Designing a nanobody against YlqD

The target is YlqD, a protein from Eubacteriales, or possibly one domain of it. The site combines helical surfaces and neighbouring strands, with both hydrophobic and charged side chains.

Target sequence: MLKITRPVLVKVRVTDGYKKNLAQELQESIARLELELRQLELQARKLEEMAKKNPGGVQAALVQLEQEKQKRLDKRLELLDNIKEIGRLPNGSEVLQGKVESIVDVQVGDDWRKLMSAEVVIKDGRVVEIRSPKPEVDHD

Starting nanobody sequence: QVQLVESGGGLVQVGGSLRLSCVVSGSSFFFSTVGWYRQAPGKRREMVADIFPNDNTDYAGSVKGRFTISRDNAKKTSYLQMNNVKPEDTGVYYCRLILRDSYWGQGTQVTVSS

This is the structural model for those sequences.
């Protein structure tokens, strides 16, 4: 009898609670981005004051700050779009969230495909199902 | 209607690099896992790489360290960066979108030549 590791797919069952918690996390990320944007704006004002004494000496820094500002604005738009996508996800669907490893015993006669196939389903933070899924159908 | 369009395939020399793209429309991309698969002539389709919604990744052993999967949620696009390619990397590369159901693209041919 031999012990080996095998992959286990981690799936999350979508509930209203799941959607609410995920949307809240994205909103908190947006709030952090908005604070960063405010800090970048204050830095830009500080550089503009310094430029009154040396107009050409801060131009590269101002360009860099504008690039950093644009990165955060783009990320903010992405997160807002993701929140809209949360609302469209049907309850009861499963999201493949990740993959972990488990230890399994291997014995003569074991079905190799079944041994190497495993999933756990999480609903609202709890494991609600452990399954050996059907092998994926090969597509031509 | 969900559509996946792969691009970036072609002829590449052994040891070279190539970047594949998969653009997704008609489905929730943010919650989806994107997978890249390949099929050589006369062989079964095999997994190459997966990227999950939390941006964790998984790779086939034969490509680990050489290929990198990534995603851009704003563009609804997944990329497969293929470095240090080998003759055994030759095949048709398929993008797979995994959410509730699986959806497949039509594939893009990669040919590695000496």
């Amino acid at each position: 009898m031999l012990k080996i590791t095998r992959p286990v797919l981690v799936k999350v069952r979508v509930t209203d609670g799941y959607k609410k918690n995920l949307a809240q996390e994205l909103q908190e990320s947006i709030a952090r981005l908005e604070l960063e944007l405010r800090q970048l704006e204050l830095q830009a004002r500080k550089l503009e004051e310094m430029a009154k004494k040396n107009p050409g000496g801060v131009q590269a820094a101002l360009v860099q700050l504008e690039q950093e500002k644009q990165k955060r604005l783009d990320k903010r738009l992405e997160l807002l779009d993701n929140i809209k996508e949360i609302g469209r996800l049907p309850n009861g669907s499963e999201v493949l969230q990740g993959k972990v490893e488990s230890i399994v015993d291997v014995q003569v006669g074991d079905d190799w495909r079944k041994l190497m196939s495993a999933e756990v389903v999480i609903k609202d933070g709890r494991v609600v199902e452990i399954r050996s899924p059907k092998p994926e159908v090969d597509h031509d | 209607q969900v559509q996946l369009v792969e691009s970036g395939g072609g002829l590449v020399q052994v040891g070279g690099s190539l970047r594949l793209s998969c653009v997704v429309s008609g489905s929730s991309f943010f919650f989806s896992t994107v997978g890249w698969y390949r099929q050589a002539p006369g062989k079964r389709r095999e997994m190459v790489a997966d990227i999950f919604p939390n941006d964790n990744t998984d790779y086939a052993g034969s490509v680990k360290g050489r290929f990198t999967i990534s995603r851009d949620n704003a563009k609804k696009t997944s990329y497969l960066q293929m470095n240090n390619v080998k003759p055994e990397d030759t095949g048709v590369y398929y993008c797979r979108l995994i959410l509730r159901d699986s959806y497949w693209g039509q594939g893009t041919q990669v040919t590695v030549s000496s």

Residues are numbered sequentially along each chain, without an antibody numbering scheme. All structures and binding effects here are computed rather than measured, and may be mistaken. Each trial alters the nanobody and is compared with the current lead, initially the starting design.

Problem. What does the replacement Phe30Asp in CDR1 do?

Solution. It is predicted to diminish binding. Phe30 rests against target Leu22 and Asn82, and its backbone hydrogen-bonds to Glu85. The variant cannot be placed reliably, but a carboxylate probably suits neither the leucine nor the acidic neighbour.

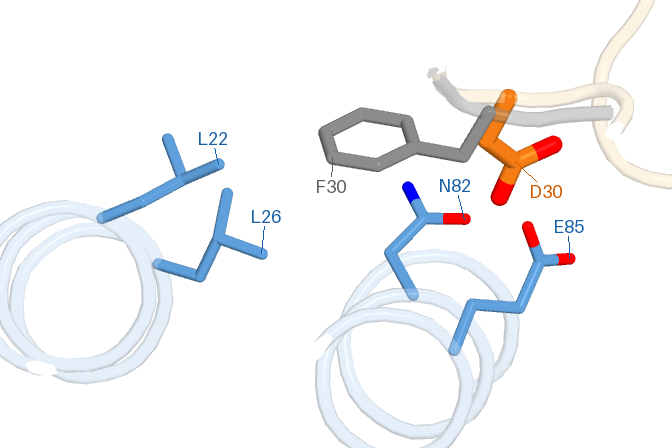
Phe30Asp overlaid on the earlier pose near target Leu22, Asn82 and Glu85, with the old side chain gray, the new orange and target residues blue. These views use one predicted model apiece and draw its polar contacts as dashes; the text counts only contacts that most of the models share.

Problem. How does Phe29Met, next door, fare?

Solution. It is a poorer predicted binder, with an uncertain pose. Phe29 only grazes target Glu85, so contacts do not explain this; the ring may support the loop's shape.

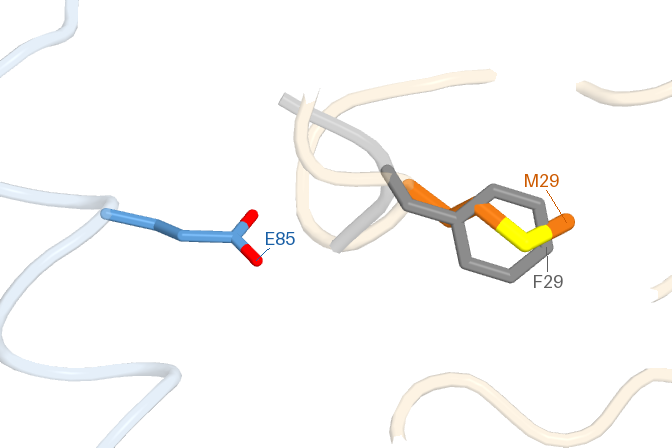
Phe29Met overlaid on the earlier pose beside target Glu85.

Problem. What follows from Asn54Thr in CDR2?

Solution. It underperforms in silico. Threonine keeps asparagine's hydrogen bond to the backbone of target Gln97 and adds packing there. However, binder Ser28 loses its hydrogen bond to Glu85, which may outweigh the local gain.

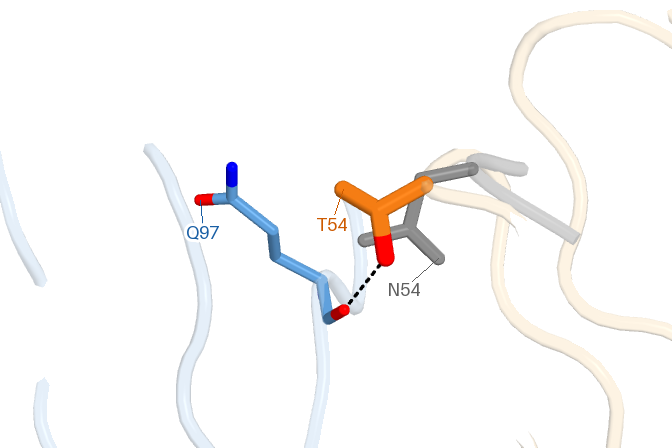
Asn54Thr with target Gln97.

Problem. What happens with Phe31Ile in CDR1?

Solution. The replacement is predicted to be neutral and is not kept. Phe31 touches target Tyr18, Leu22, Glu85, Ile86, Leu89 and Val95, whereas isoleucine reaches only Val95. Binder Asn73 also leaves Glu78. Apparently this largely hydrophobic patch does not require a ring.

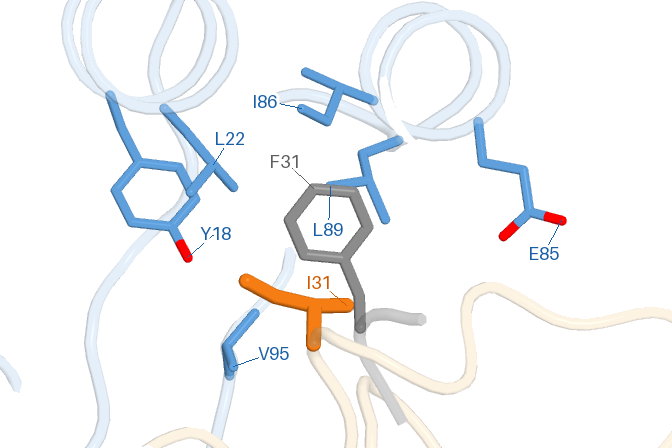
Phe31Ile among target Tyr18, Leu22, Glu85, Ile86, Leu89 and Val95.

Problem. What about Phe29Leu, Phe52Pro and Arg100Leu together, one in each CDR?

Solution. They are predicted to be strongly deleterious, leaving no dependable pose. Phe29 and Arg100 only brush the target, while Phe52 lies along its strand from Leu96 to Lys99. Losing that broad surface is a plausible cause, though no replacement is isolated.

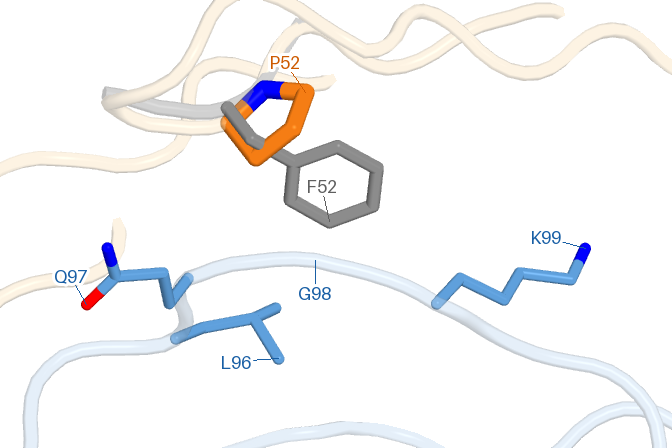
Phe52Pro overlaid on the earlier pose along target Leu96 to Lys99.

Problem. How does CDR1 respond to Ser28Lys, Phe31His and Thr33Asp?

Solution. The variant is a far poorer predicted binder, with no trustworthy placement. Ser28 hydrogen-bonds to target Glu85, Phe31 occupies the hydrophobic patch, and Thr33 touches Leu96 and bonds to its backbone. Added polarity against greasy surfaces may be costly, but the effects cannot be separated.

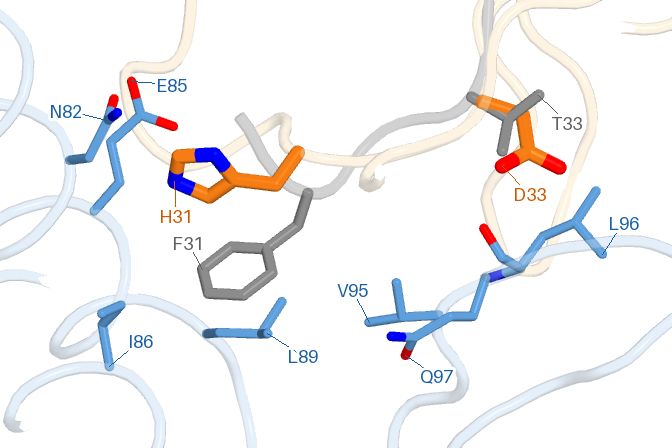
Phe31His and Thr33Asp overlaid on the earlier pose near target Ile86, Leu89, Val95 and Leu96.

Problem. What does adding one hydroxyl, through Phe31Tyr, do?

Solution. It is predicted to diminish binding sharply, and the pose becomes unreliable. Since isoleucine is tolerated, the patch around target Leu22, Ile86 and Leu89 probably objects to extra length or a buried polar group.

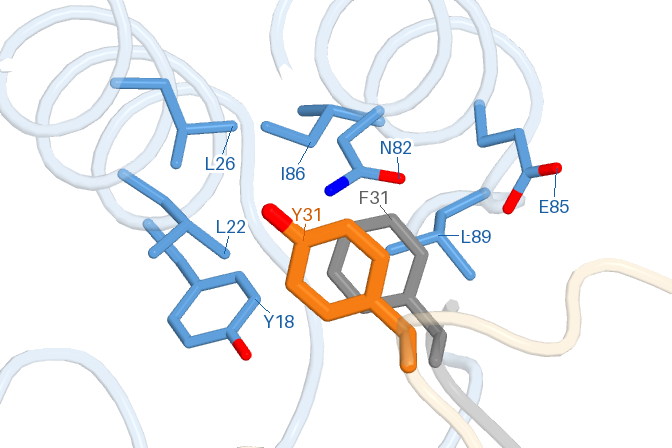
Phe31Tyr near target Tyr18, Leu22, Ile86 and Leu89.

Problem. What comes of Asp58Phe in CDR2?

Solution. It is predicted to boost binding and becomes the current lead. Aspartate forms a salt bridge with target Lys99; phenylalanine gives that up but lies against both Lys99 and Glu101. Covering their aliphatic stems may be worth more than an exposed ion pair.

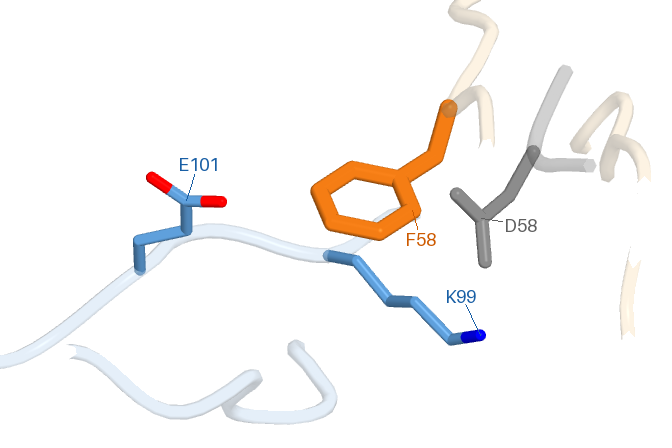
Asp58Phe with target Lys99 and Glu101.

Problem. How do Phe30Gly, Phe52Tyr and Phe58Ser fare together?

Solution. They underperform badly in silico, without a reliable pose. Phe30 meets target Asn82, Phe52 covers Leu96 to Lys99, and Phe58 covers Lys99 and Glu101. Removing two rings plausibly strips packing from both helix and strand; the tyrosine cannot be judged separately.

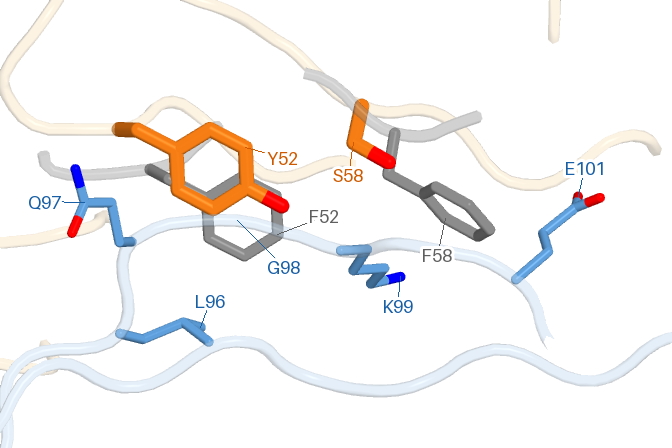
Phe52Tyr and Phe58Ser near target Leu96 to Lys99 and Glu101.

Problem. What is the effect of Phe31Val with Arg100Gln in CDR3?

Solution. The pair is predicted to be helpful and is carried forward. Valine loses phenylalanine's contacts with target Leu22 and Val95 but keeps Glu85, Ile86 and Leu89. The backbones of binder residues 29 and 31 now bond to Glu85, while Ser28 and Asn54 lose their hydrogen bonds. Where arginine merely skims Pro90 and Ser93, glutamine hydrogen-bonds to Ser93 and the Glu94 backbone. Either replacement, or both, could account for the gain.

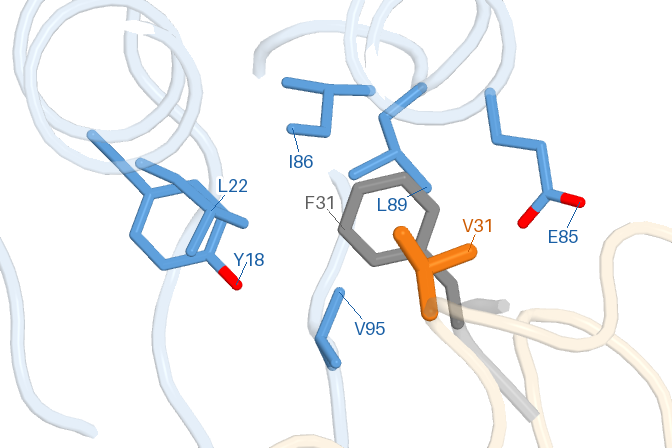
Phe31Val near target Glu85, Ile86, Leu89 and Val95.

Problem. What does Asn54Arg do in this setting?

Solution. It outperforms the current lead in silico and takes its place. Asn54 by now hardly reaches target Gln97, whereas arginine's long, positive side chain forms a salt bridge with helical Glu25, a likely source of the gain. Binder Asn56 picks up the Gln97 backbone bond, although Arg96 loses its salt bridge to target Glu136.

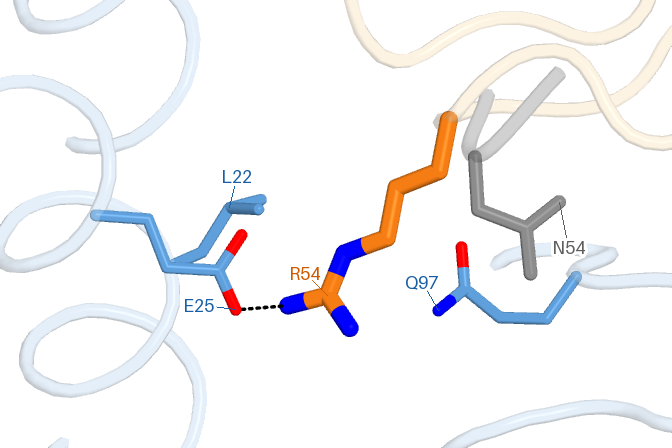
Asn54Arg with target Leu22, Glu25 and Gln97.

Problem. How does Ser27Asp in CDR1 fare?

Solution. It is predicted to be harmless but no better, and is not kept. Serine has no lasting contact. Aspartate pairs with target Arg88 but sits near the like-charged Glu85, and binder Lys76 loses its salt bridge to Glu85. These effects may cancel.

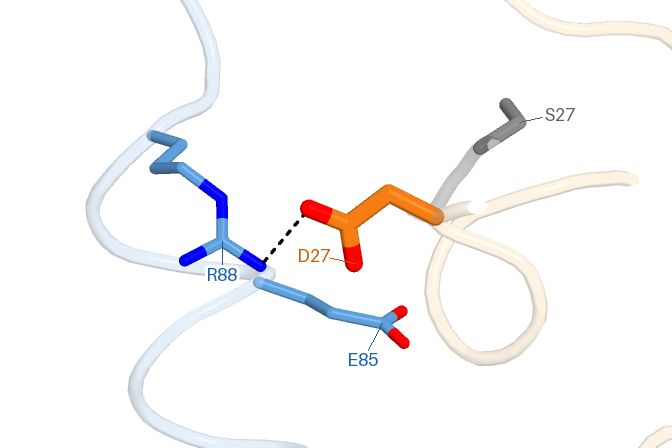
Ser27Asp with target Glu85 and Arg88.

Problem. What follows from Phe52Ile and Asn56Ser in CDR2?

Solution. The pair is predicted to be very harmful. Isoleucine retains target Leu96 and Gln97 but misses Gly98 and Lys99, and serine drops the Gln97 backbone bond. Binder Val31 and Thr33 also lose hydrogen bonds. The smaller side chains seem to loosen the hold on the strand, though their shares are unknown.

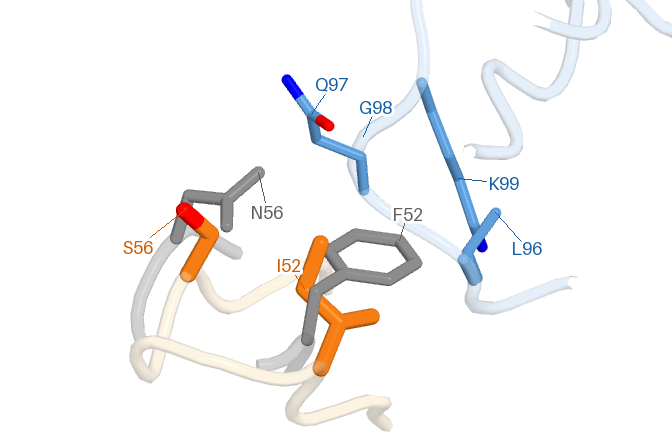
Phe52Ile and Asn56Ser along target Leu96 to Lys99.

Problem. What happens when Ser27Asp joins Phe52Tyr and Pro53Leu?

Solution. This is a better predicted binder, and all three enter the current lead. Asp27, unlike serine, engages target Arg88 through a salt bridge, packing and a backbone hydrogen bond. Tyr52 still covers Leu96 to Gly98, though not Lys99. Position 53 moves from Gln97 to Leu22, a natural partner for leucine. Because Ser27Asp alone is neutral, the CDR2 replacements probably contribute, perhaps jointly with it.

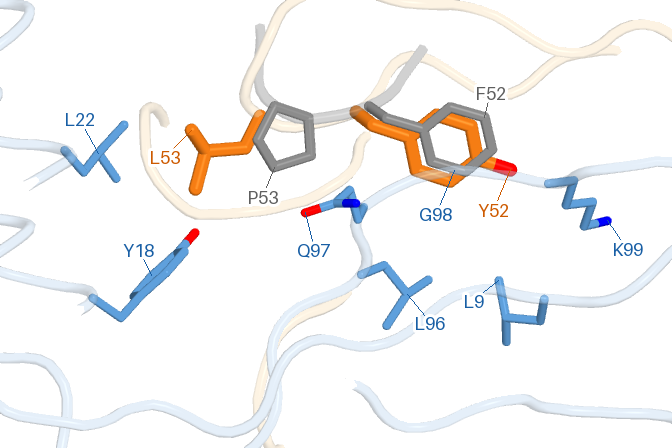
Phe52Tyr and Pro53Leu near target Tyr18, Leu22 and Leu96 to Lys99.

Problem. What does Leu53Arg do?

Solution. It is predicted to diminish binding greatly. Arginine still touches target Leu22, but binder Asp27 loses its backbone bond to Arg88, and framework Asn73 and Ala74 leave Glu78. A long, charged side chain beside this hydrophobic surface may push the nanobody out of position.

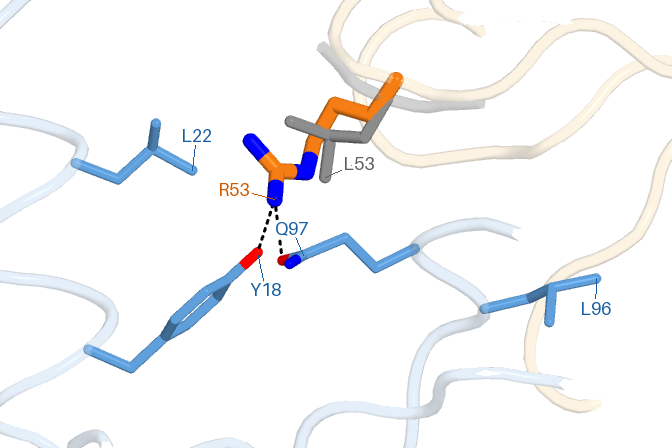
Leu53Arg near target Tyr18, Leu22, Leu96 and Gln97.

Problem. How do Asn56Arg, Phe58Met and Leu99Asn fare together?

Solution. They underperform in silico. Methionine preserves the contact with target Lys99, but arginine forfeits the Gln97 backbone bond, and asparagine in CDR3 abandons leucine's contacts with Leu89 and Val95. Binder Gln100 also loses its bond to Ser93. Any of these changes could contribute.

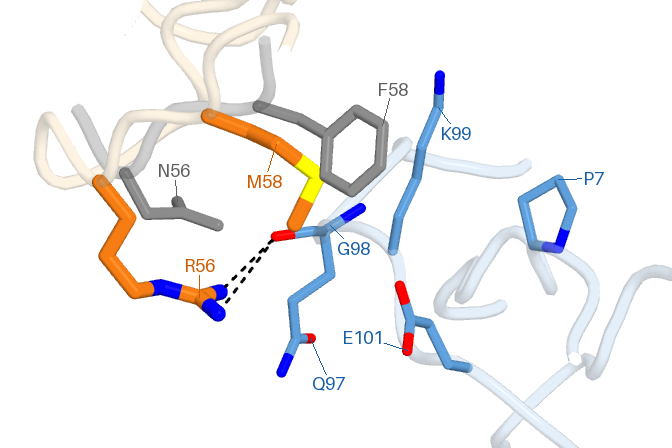
Phe58Met and Asn56Arg near target Gln97, Lys99 and Glu101.

The best design overall carries Ser27Asp, Phe31Val, Phe52Tyr, Pro53Leu, Asn54Arg, Asp58Phe and Arg100Gln. It is a far better predicted binder than the start, and its interface is modelled with confidence.

Final sequence: QVQLVESGGGLVQVGGSLRLSCVVSGDSFFVSTVGWYRQAPGKRREMVADIYLRDNTFYAGSVKGRFTISRDNAKKTSYLQMNNVKPEDTGVYYCRLILQDSYWGQGTQVTVSS

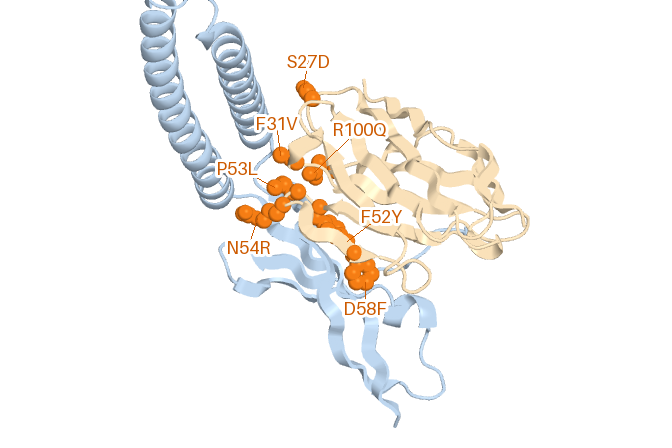
The final complex, with target pale blue, binder pale orange and side chains that differ from the start as orange spheres.

What, then, does YlqD want? On its helical side, the predictions favor phenylalanine at binder position 30 against target Leu26, Asn82 and Ile86, a compact hydrophobe at 31 against Ile86 and Leu89, and leucine at 53 against Leu22, with the CDR1 backbone bonding to Glu85. Along the strand they favor aromatic rings at 52 and 58, leucine at 99 against Val95, and hydrogen bonds from Asn56 and Gln100, although much of this evidence comes from combined replacements.

Charge is favored where it finds a partner, most clearly binder Arg54 with target Glu25; Asp27 pairs with Arg88 but brings no predicted gain alone. The predictions argue against aspartate at 30, tyrosine at 31, arginine at 53, and exchanging Phe29 for methionine, however little that ring appears to touch.